The target was an HxlR family transcriptional regulator from Actinomycetes, possibly just one domain of the protein.

Target sequence: MSVRAAQNREPLQTPTVRGRPCAIAAALEIVGDRWSLLIIREVNLGHHRFGEIARNTGAPRDRLAARLKELVAAGVLERTTYQEAPPRCGYYLSEAGRDLIPVLQVLRQWGNRWAVEQPPISMRHRDHELSVGHTCDACGEPVDYAEVSRVRVTDEC

The binder was a helical miniprotein of 67 residues.

Starting sequence: SMTEEEIKEELLEYIEDELLENYLVLLDNDDPNSEEAIEARKKMKEYYELMKKYFPEDYAKSFIYGN

Structure prediction before any mutation:
């Protein structure tokens, strides 16, 4: 019996982000390509098999395979064997992956307003169209972006 | 019992999974001339031929950008 690779989540490589150090830039190093957010959308919709994801995203299969591997290594997706003989695997959202779902909804809202003439899909919340907004959890108020400022902190604080 | 259409769908997914597994071998292998890489490419060719034979529409779409 071989020792399985235990929890060998390789540590995220934290590449040097070009330009100003920034969590947005770091996030884009993980999901800033053409396909990653579309993959996350498909997995969130319940499509866990490679062929389903490939057909629904339109991604070339070599790119999709590489991207799925990278998303698993980054801890955004988990790859789980659901059949042993023959082995078959599915892709599932990690906690980090699920935390990107609100980002998809904000991006969709932006795309509906600025990138298409007619929204192709209506996302429903209960009996109405979903419309997401931003509230600051610390104070409970809607966010006024004119009141947002930056404060530099060190990694060791 | 599975319908004939359900059997075909499972066969397509099996071919897709086998192609993926062998492509992952190539991604993990730095030497394109290693025995592992040569065998993986050989298996991928075999499974692409099966896809071409039994699922020609899916084969034709395998490299299409955007939907």

The site on the target was strongly basic. Its helices supplied F50, G51, E52, R55, R61, D62, A65, A66 and K69, its strands R79, R88 and Y91, and a loop R49. Binder helix 1 lay across this surface, with E10, E13, E16, E21 and D28 forming salt bridges and L20, Y23 and L27 packing against the target. Farther along the binder, S62 met target R61 and Y65 met target P60.

Every structure and binding outcome here was computed, not measured.

## Design 1: N67Q

N67Q in the binder was predicted to bind about as well as the starting design. Neither amide at this C-terminal position made steady contact with the target, so the extra methylene had little to act on. The starting design remained the current lead.

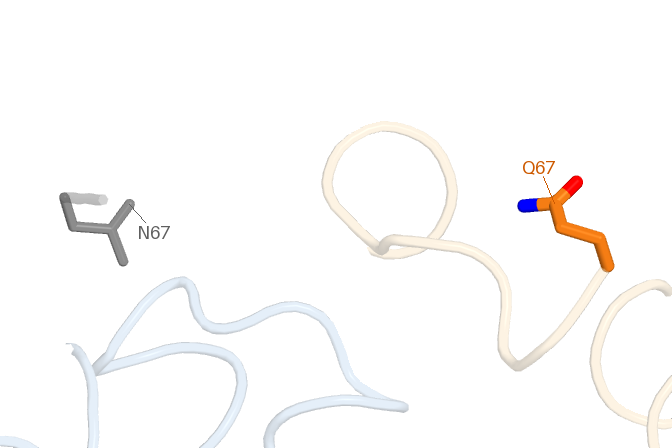
N67Q, with no target residue near enough to draw; close-ups show the old side chain in gray, the new in orange and target residues in blue. The close-ups each come from a single predicted structure, whose polar contacts are dashed; the description keeps to bonds found in a majority of the models.

## Design 2: Y65N

Y65N was highly favorable for predicted binding. The binder's loop tyrosine had rested against target P60, whereas the asparagine made no lasting contact. Meanwhile, binder Y23 gained packing with target R61, and binder L27 with target A65. Removing the bulky ring may have let helix 1 settle more closely. This became the current lead.

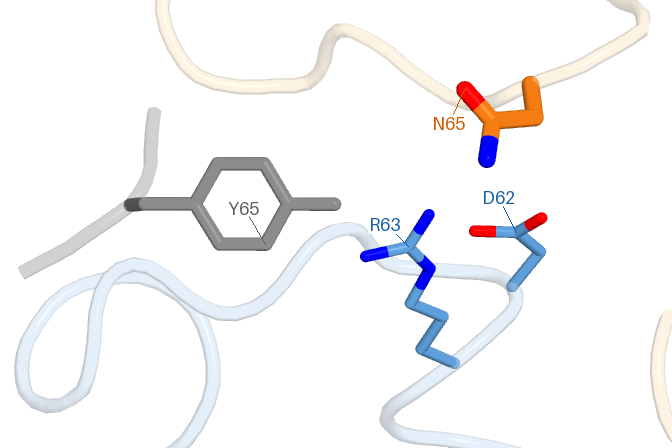
Y65N, with target D62 and R63.

## Design 3: L12P and Y14L

With L12P and Y14L, much predicted affinity was lost. Binder position 12 gave up a glancing contact with target R55, while position 14 still grazed target R88. The pose shifted: binder F63 reached target R61, but the salt bridges from binder E10 to target R49 and binder E13 to target R55 broke. Proline plausibly distorted helix 1, although the mutations were not separated. Neither was kept.

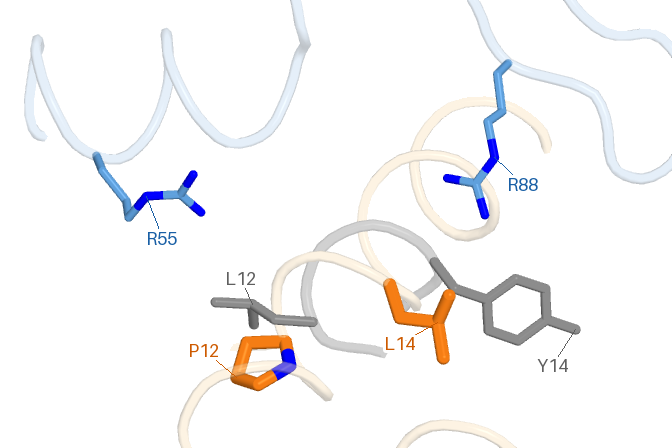
L12P and Y14L, with target R55 and R88.

## Design 4: E18D

E18D was predicted to bind far more weakly than the current lead, and the binder could no longer be placed reliably. E18 had no steady target partner, so contacts did not explain this. Aspartate's lower helix propensity may have mattered. The glutamate stayed.

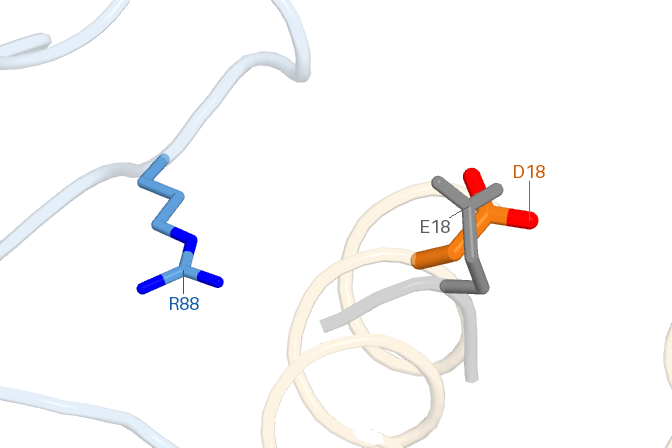
E18D, with target R88.

## Design 5: S62A and N67Q

S62A with N67Q proved favorable in the prediction. Binder position 62 only brushed target R61 before and after, and position 67 stayed clear of the target. Alanine may have steadied helix 3, and N67Q alone had been neutral in the starting design, but S62A was never tested by itself. Both were carried into the new lead.

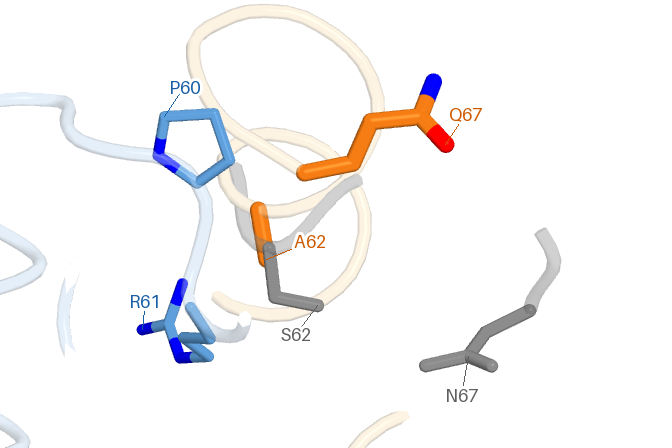
S62A and N67Q, with target P60 and R61.

## Design 6: E16Q

As a result of E16Q, predicted affinity fell sharply. Binder E16 had lain against target G51 while bridging target R55 and R61; with glutamine, no dependable pose emerged. Since the two side chains are nearly the same shape, the negative charge between those arginines was probably what counted. E16 was retained.

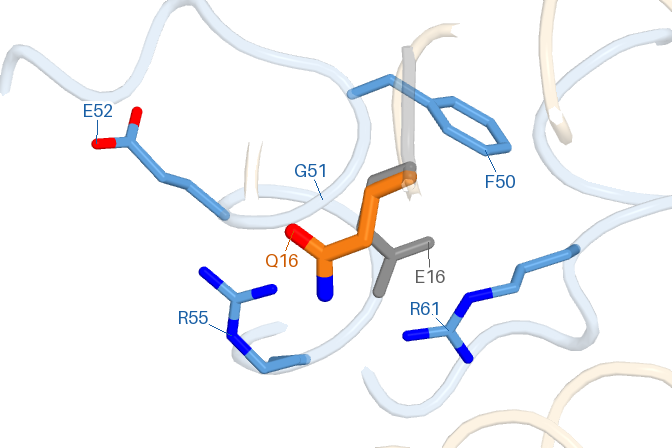
E16Q, with target F50, G51, E52, R55 and R61.

## Design 7: A37S

A37S gave modelled binding equivalent to that of the current lead. This position in binder helix 2 had no persistent target contact as either residue, and the added hydroxyl appeared harmless. The lead was unchanged.

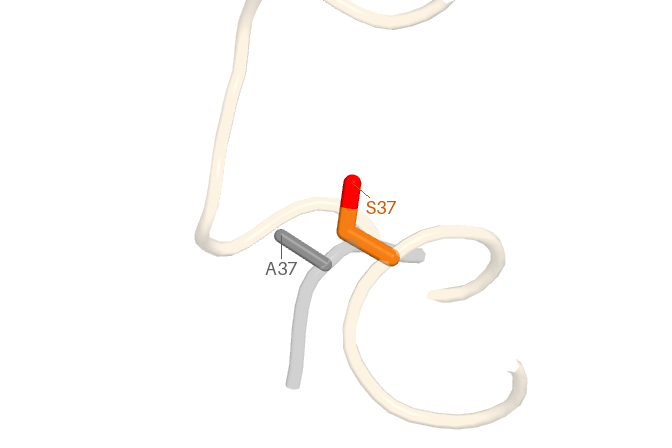
A37S, with no target residue close enough to show.

## Design 8: E21W, L27V and G66F

E21W, L27V and G66F together were strongly unfavorable for predicted binding, leaving the pose uncertain. In the lead, binder E21 paired with target R79, L27 covered target A65, A66 and K69, and G66 skimmed target P60. Lost charge, shorter reach or new bulk in the loop could each have contributed. All were discarded.

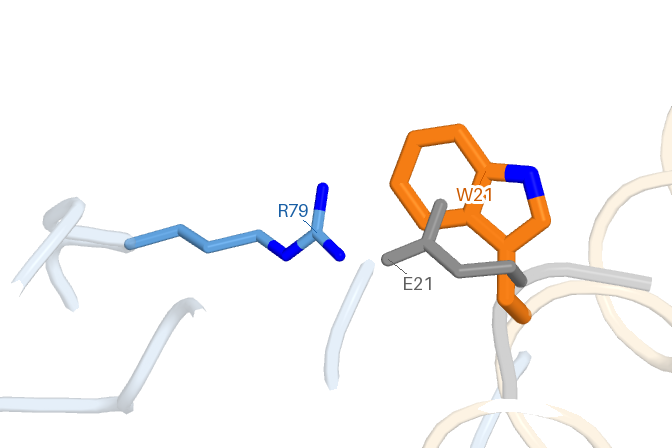
E21W, with target R79.

## Design 9: E10D, E21W and D28Q

E10D, E21W and D28Q cost a great deal of predicted affinity. The binder adopted a different pose, in which D10 bridged target R88 as well as the original partner, R49. Binder W21 traded the salt bridge to target R79 for packing against K69, V72 and R79, and binder Q28 offered target K69 a hydrogen bond in place of an ion pair. The new contacts apparently did not repay the lost charges, though no single mutation could be blamed. The lead stood.

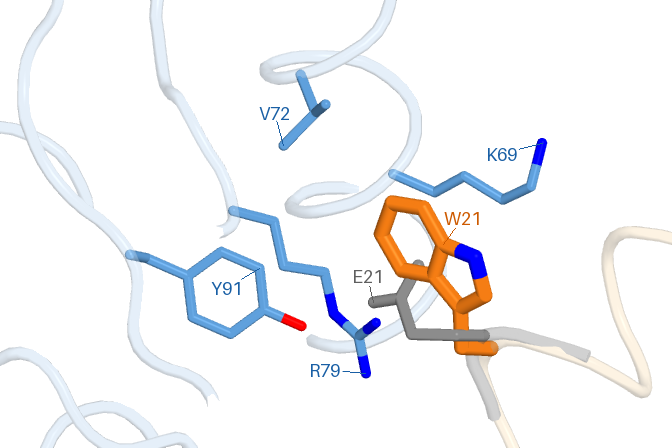
E21W, with target K69, V72, R79 and Y91.

## Design 10: E16Q, E18Q and D58E

E16Q, E18Q and D58E produced much looser computed binding than the current lead. Binder Q16 stayed against target G51 and hydrogen-bonded to target R61, but its salt bridges were gone. Position 18 still had no partner. Binder E58 reached from helix 3 to pair with target R55 and R61, yet this did not rescue the design. E16Q, already damaging alone, was the likeliest cause. The set was dropped.

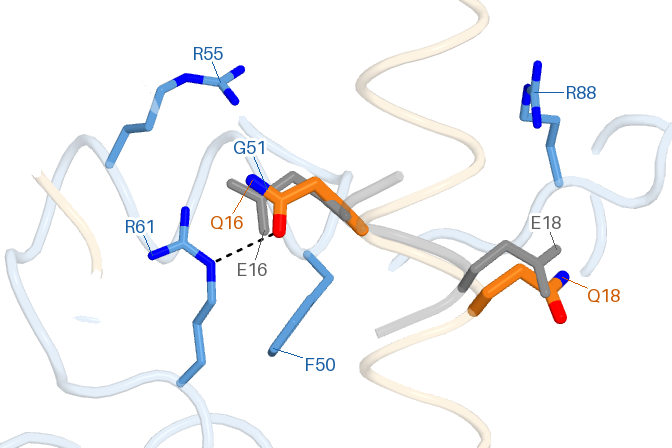
E16Q and E18Q, with target F50, G51, R55, R61 and R88.

## Design 11: D58E

D58E alone had essentially no effect on predicted binding. The longer binder side chain turned a marginal contact with target R55 into packing, and binder L12 also closed against that arginine. With E16 present, E58 formed no salt bridges. The additional packing was not enough to displace the lead.

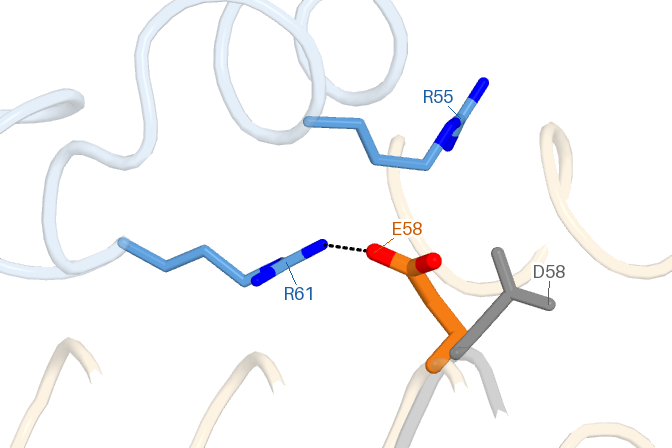
D58E, with target R55 and R61.

## Design 12: E16S, Y23S and L27Y

Following E16S, Y23S and L27Y, predicted affinity dropped steeply and no trustworthy pose remained. The mutations removed the binder's charge between target R55 and R61, took away the ring that lay over target R61, D62 and A65, and enlarged the residue facing target A65, A66 and K69. Their effects could not be disentangled, and none was kept.

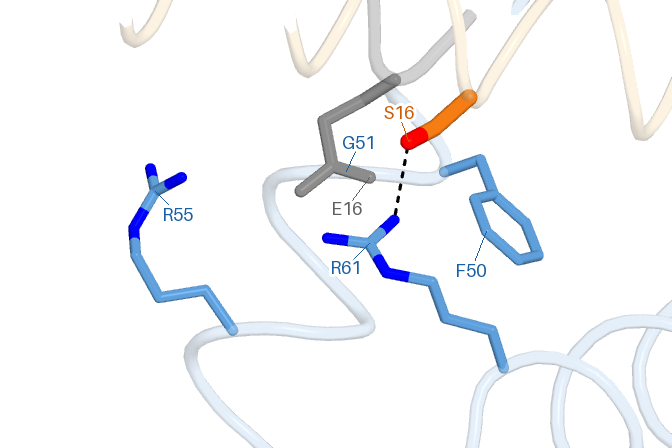
E16S, with target F50, G51, R55 and R61.

## Design 13: L27F

L27F was predicted to bind less tightly than the current lead. Phenylalanine met the same target residues as leucine, A65, A66 and K69, while binder L12 and A62 gained packing with target R55 and R61, respectively. The contacts alone did not account for the decline; perhaps a rigid ring fitted this shallow patch less well. Leucine stayed.

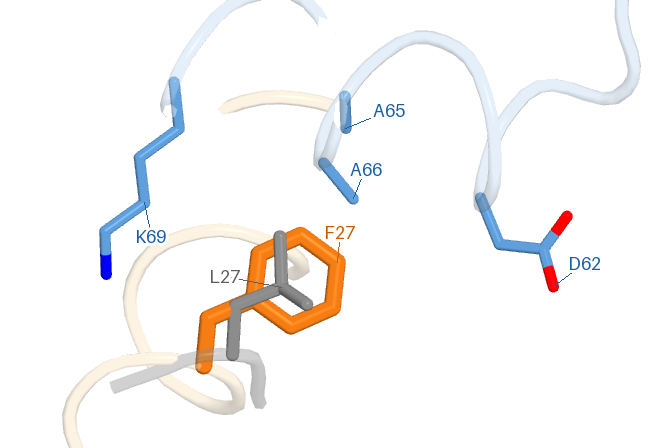
L27F, with target D62, A65, A66 and K69.

## Design 14: E13V and D58Y

E13V with D58Y was unfavorable in the model. Binder V13 kept contact with target R49 and added R88, but could not form the glutamate's salt bridge to target R55, against which binder Y58 now lay. The bridges from binder E10 to target R49 and binder E16 to target R61 also disappeared. Exchanging acids for uncharged side chains seemed to weaken the wider charge network. The pair was set aside.

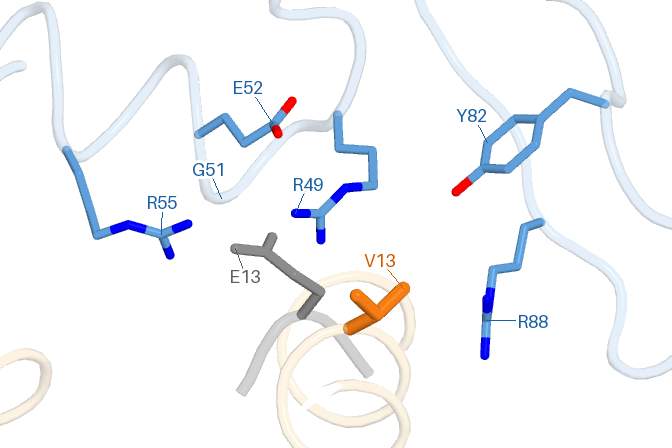
E13V, with target R49, G51, E52, R55, Y82 and R88.

## Design 15: E16L and D17E

As a result of E16L and D17E, a large share of predicted affinity was lost. Binder L16 merely leaned against target R61, without salt bridges. Binder E17 preserved the aspartate's bridges to target R49 and R88 and added a hydrogen bond to target Y82. Binder E13 moved onto target G51, bonding to its backbone, while binder Y23 and L27 lost target R61 and A65, respectively. The missing charge at position 16 was again the main suspect. The lead held.

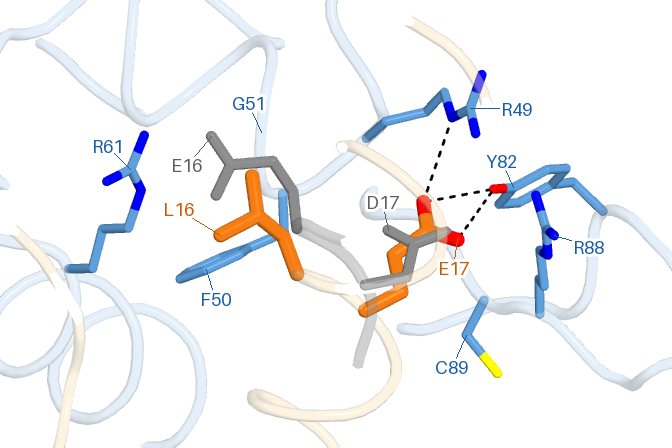
E16L and D17E, with target R49, F50, G51, R61, Y82, R88 and C89.

## Design 16: L12K, E16L and L20E

L12K, E16L and L20E yielded far weaker predicted binding, with no well-defined placement. They put a positive charge near target R55, removed the acid bridging target R55 and R61, and introduced a carboxylate where binder L20 had nestled among target F50, A65 and Y91. Any of these could have hurt, and none was carried forward.

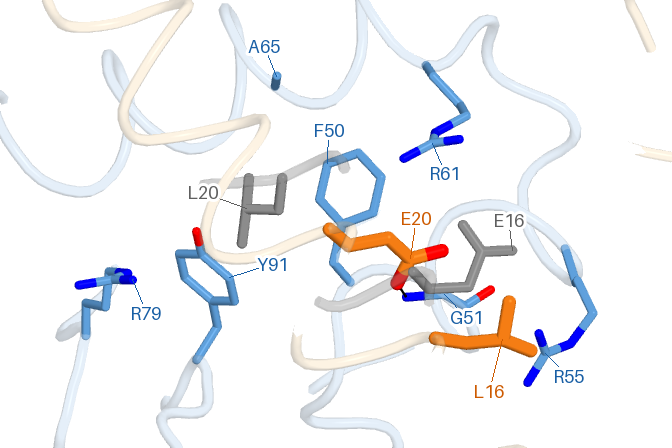
E16L and L20E, with target F50, G51, R55, R61, A65, R79 and Y91.

## Design 17: L20Y

L20Y was very unfavorable for modelled binding, and the binder's position became uncertain. Leucine had occupied the hydrophobic patch formed by target F50, A65 and Y91. Tyrosine was probably too large or too polar for that space, so L20 was kept.

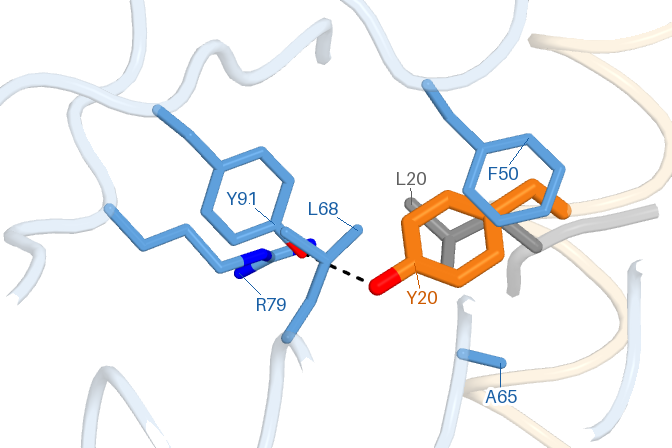
L20Y, with target F50, A65, L68, R79 and Y91.

## Design 18: M44L, D58E and I64A

With M44L, D58E and I64A, predicted affinity was gained. Binder E58 again made fuller contact with target R55, while position 44 in helix 2 and position 64 in helix 3 had no steady target contacts before or after. Because D58E alone had been neutral, the gain presumably involved one or both of the others, perhaps through the binder's internal packing. This became the current lead.

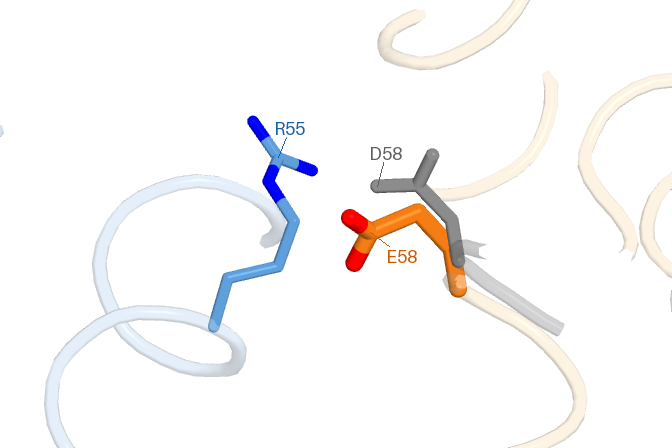
D58E, with target R55.

## The final design

Design 18 was the best overall, with a confidently modelled interface and far better predicted binding than the start. It carried M44L, D58E, S62A, I64A, Y65N and N67Q, all outside helix 1.

Final sequence: SMTEEEIKEELLEYIEDELLENYLVLLDNDDPNSEEAIEARKKLKEYYELMKKYFPEEYAKAFANGQ

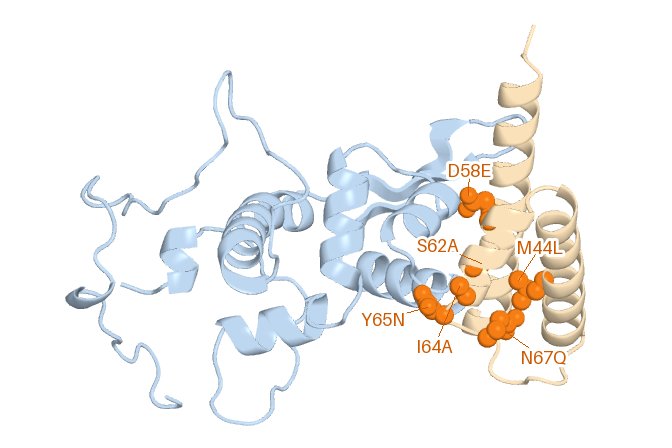
The final complex, with the target pale blue, the binder pale orange and side chains that differ from the start as orange spheres.

## What this target wants

The predictions favored a helix presenting acids to the target's basic residues. Binder E16, between target R55 and R61, had the strongest support: every design that replaced it fared far worse. Around it in the final model, binder E10 paired with target R88, E13 with R49 and R55, D17 with R49, E21 with R79, and D28 with K69, although these were only mutated in combination.

Among the acids, the predictions favored moderately sized hydrophobic residues, particularly binder L20 against target F50, A65 and Y91, and binder L27 against target A65, A66 and K69. Binder Y23 covered target R61, D62 and A65, binder L24 met target K69, and binder L12 and E58 rested against target R55.

The models argued against neutralizing the interface acids, putting aromatics at binder positions 20 or 27, shortening E18 to aspartate and, more tentatively, placing proline in helix 1. They favored leaving that helix intact and adjusting the residues around it, most clearly with a small polar asparagine in place of tyrosine at binder position 65.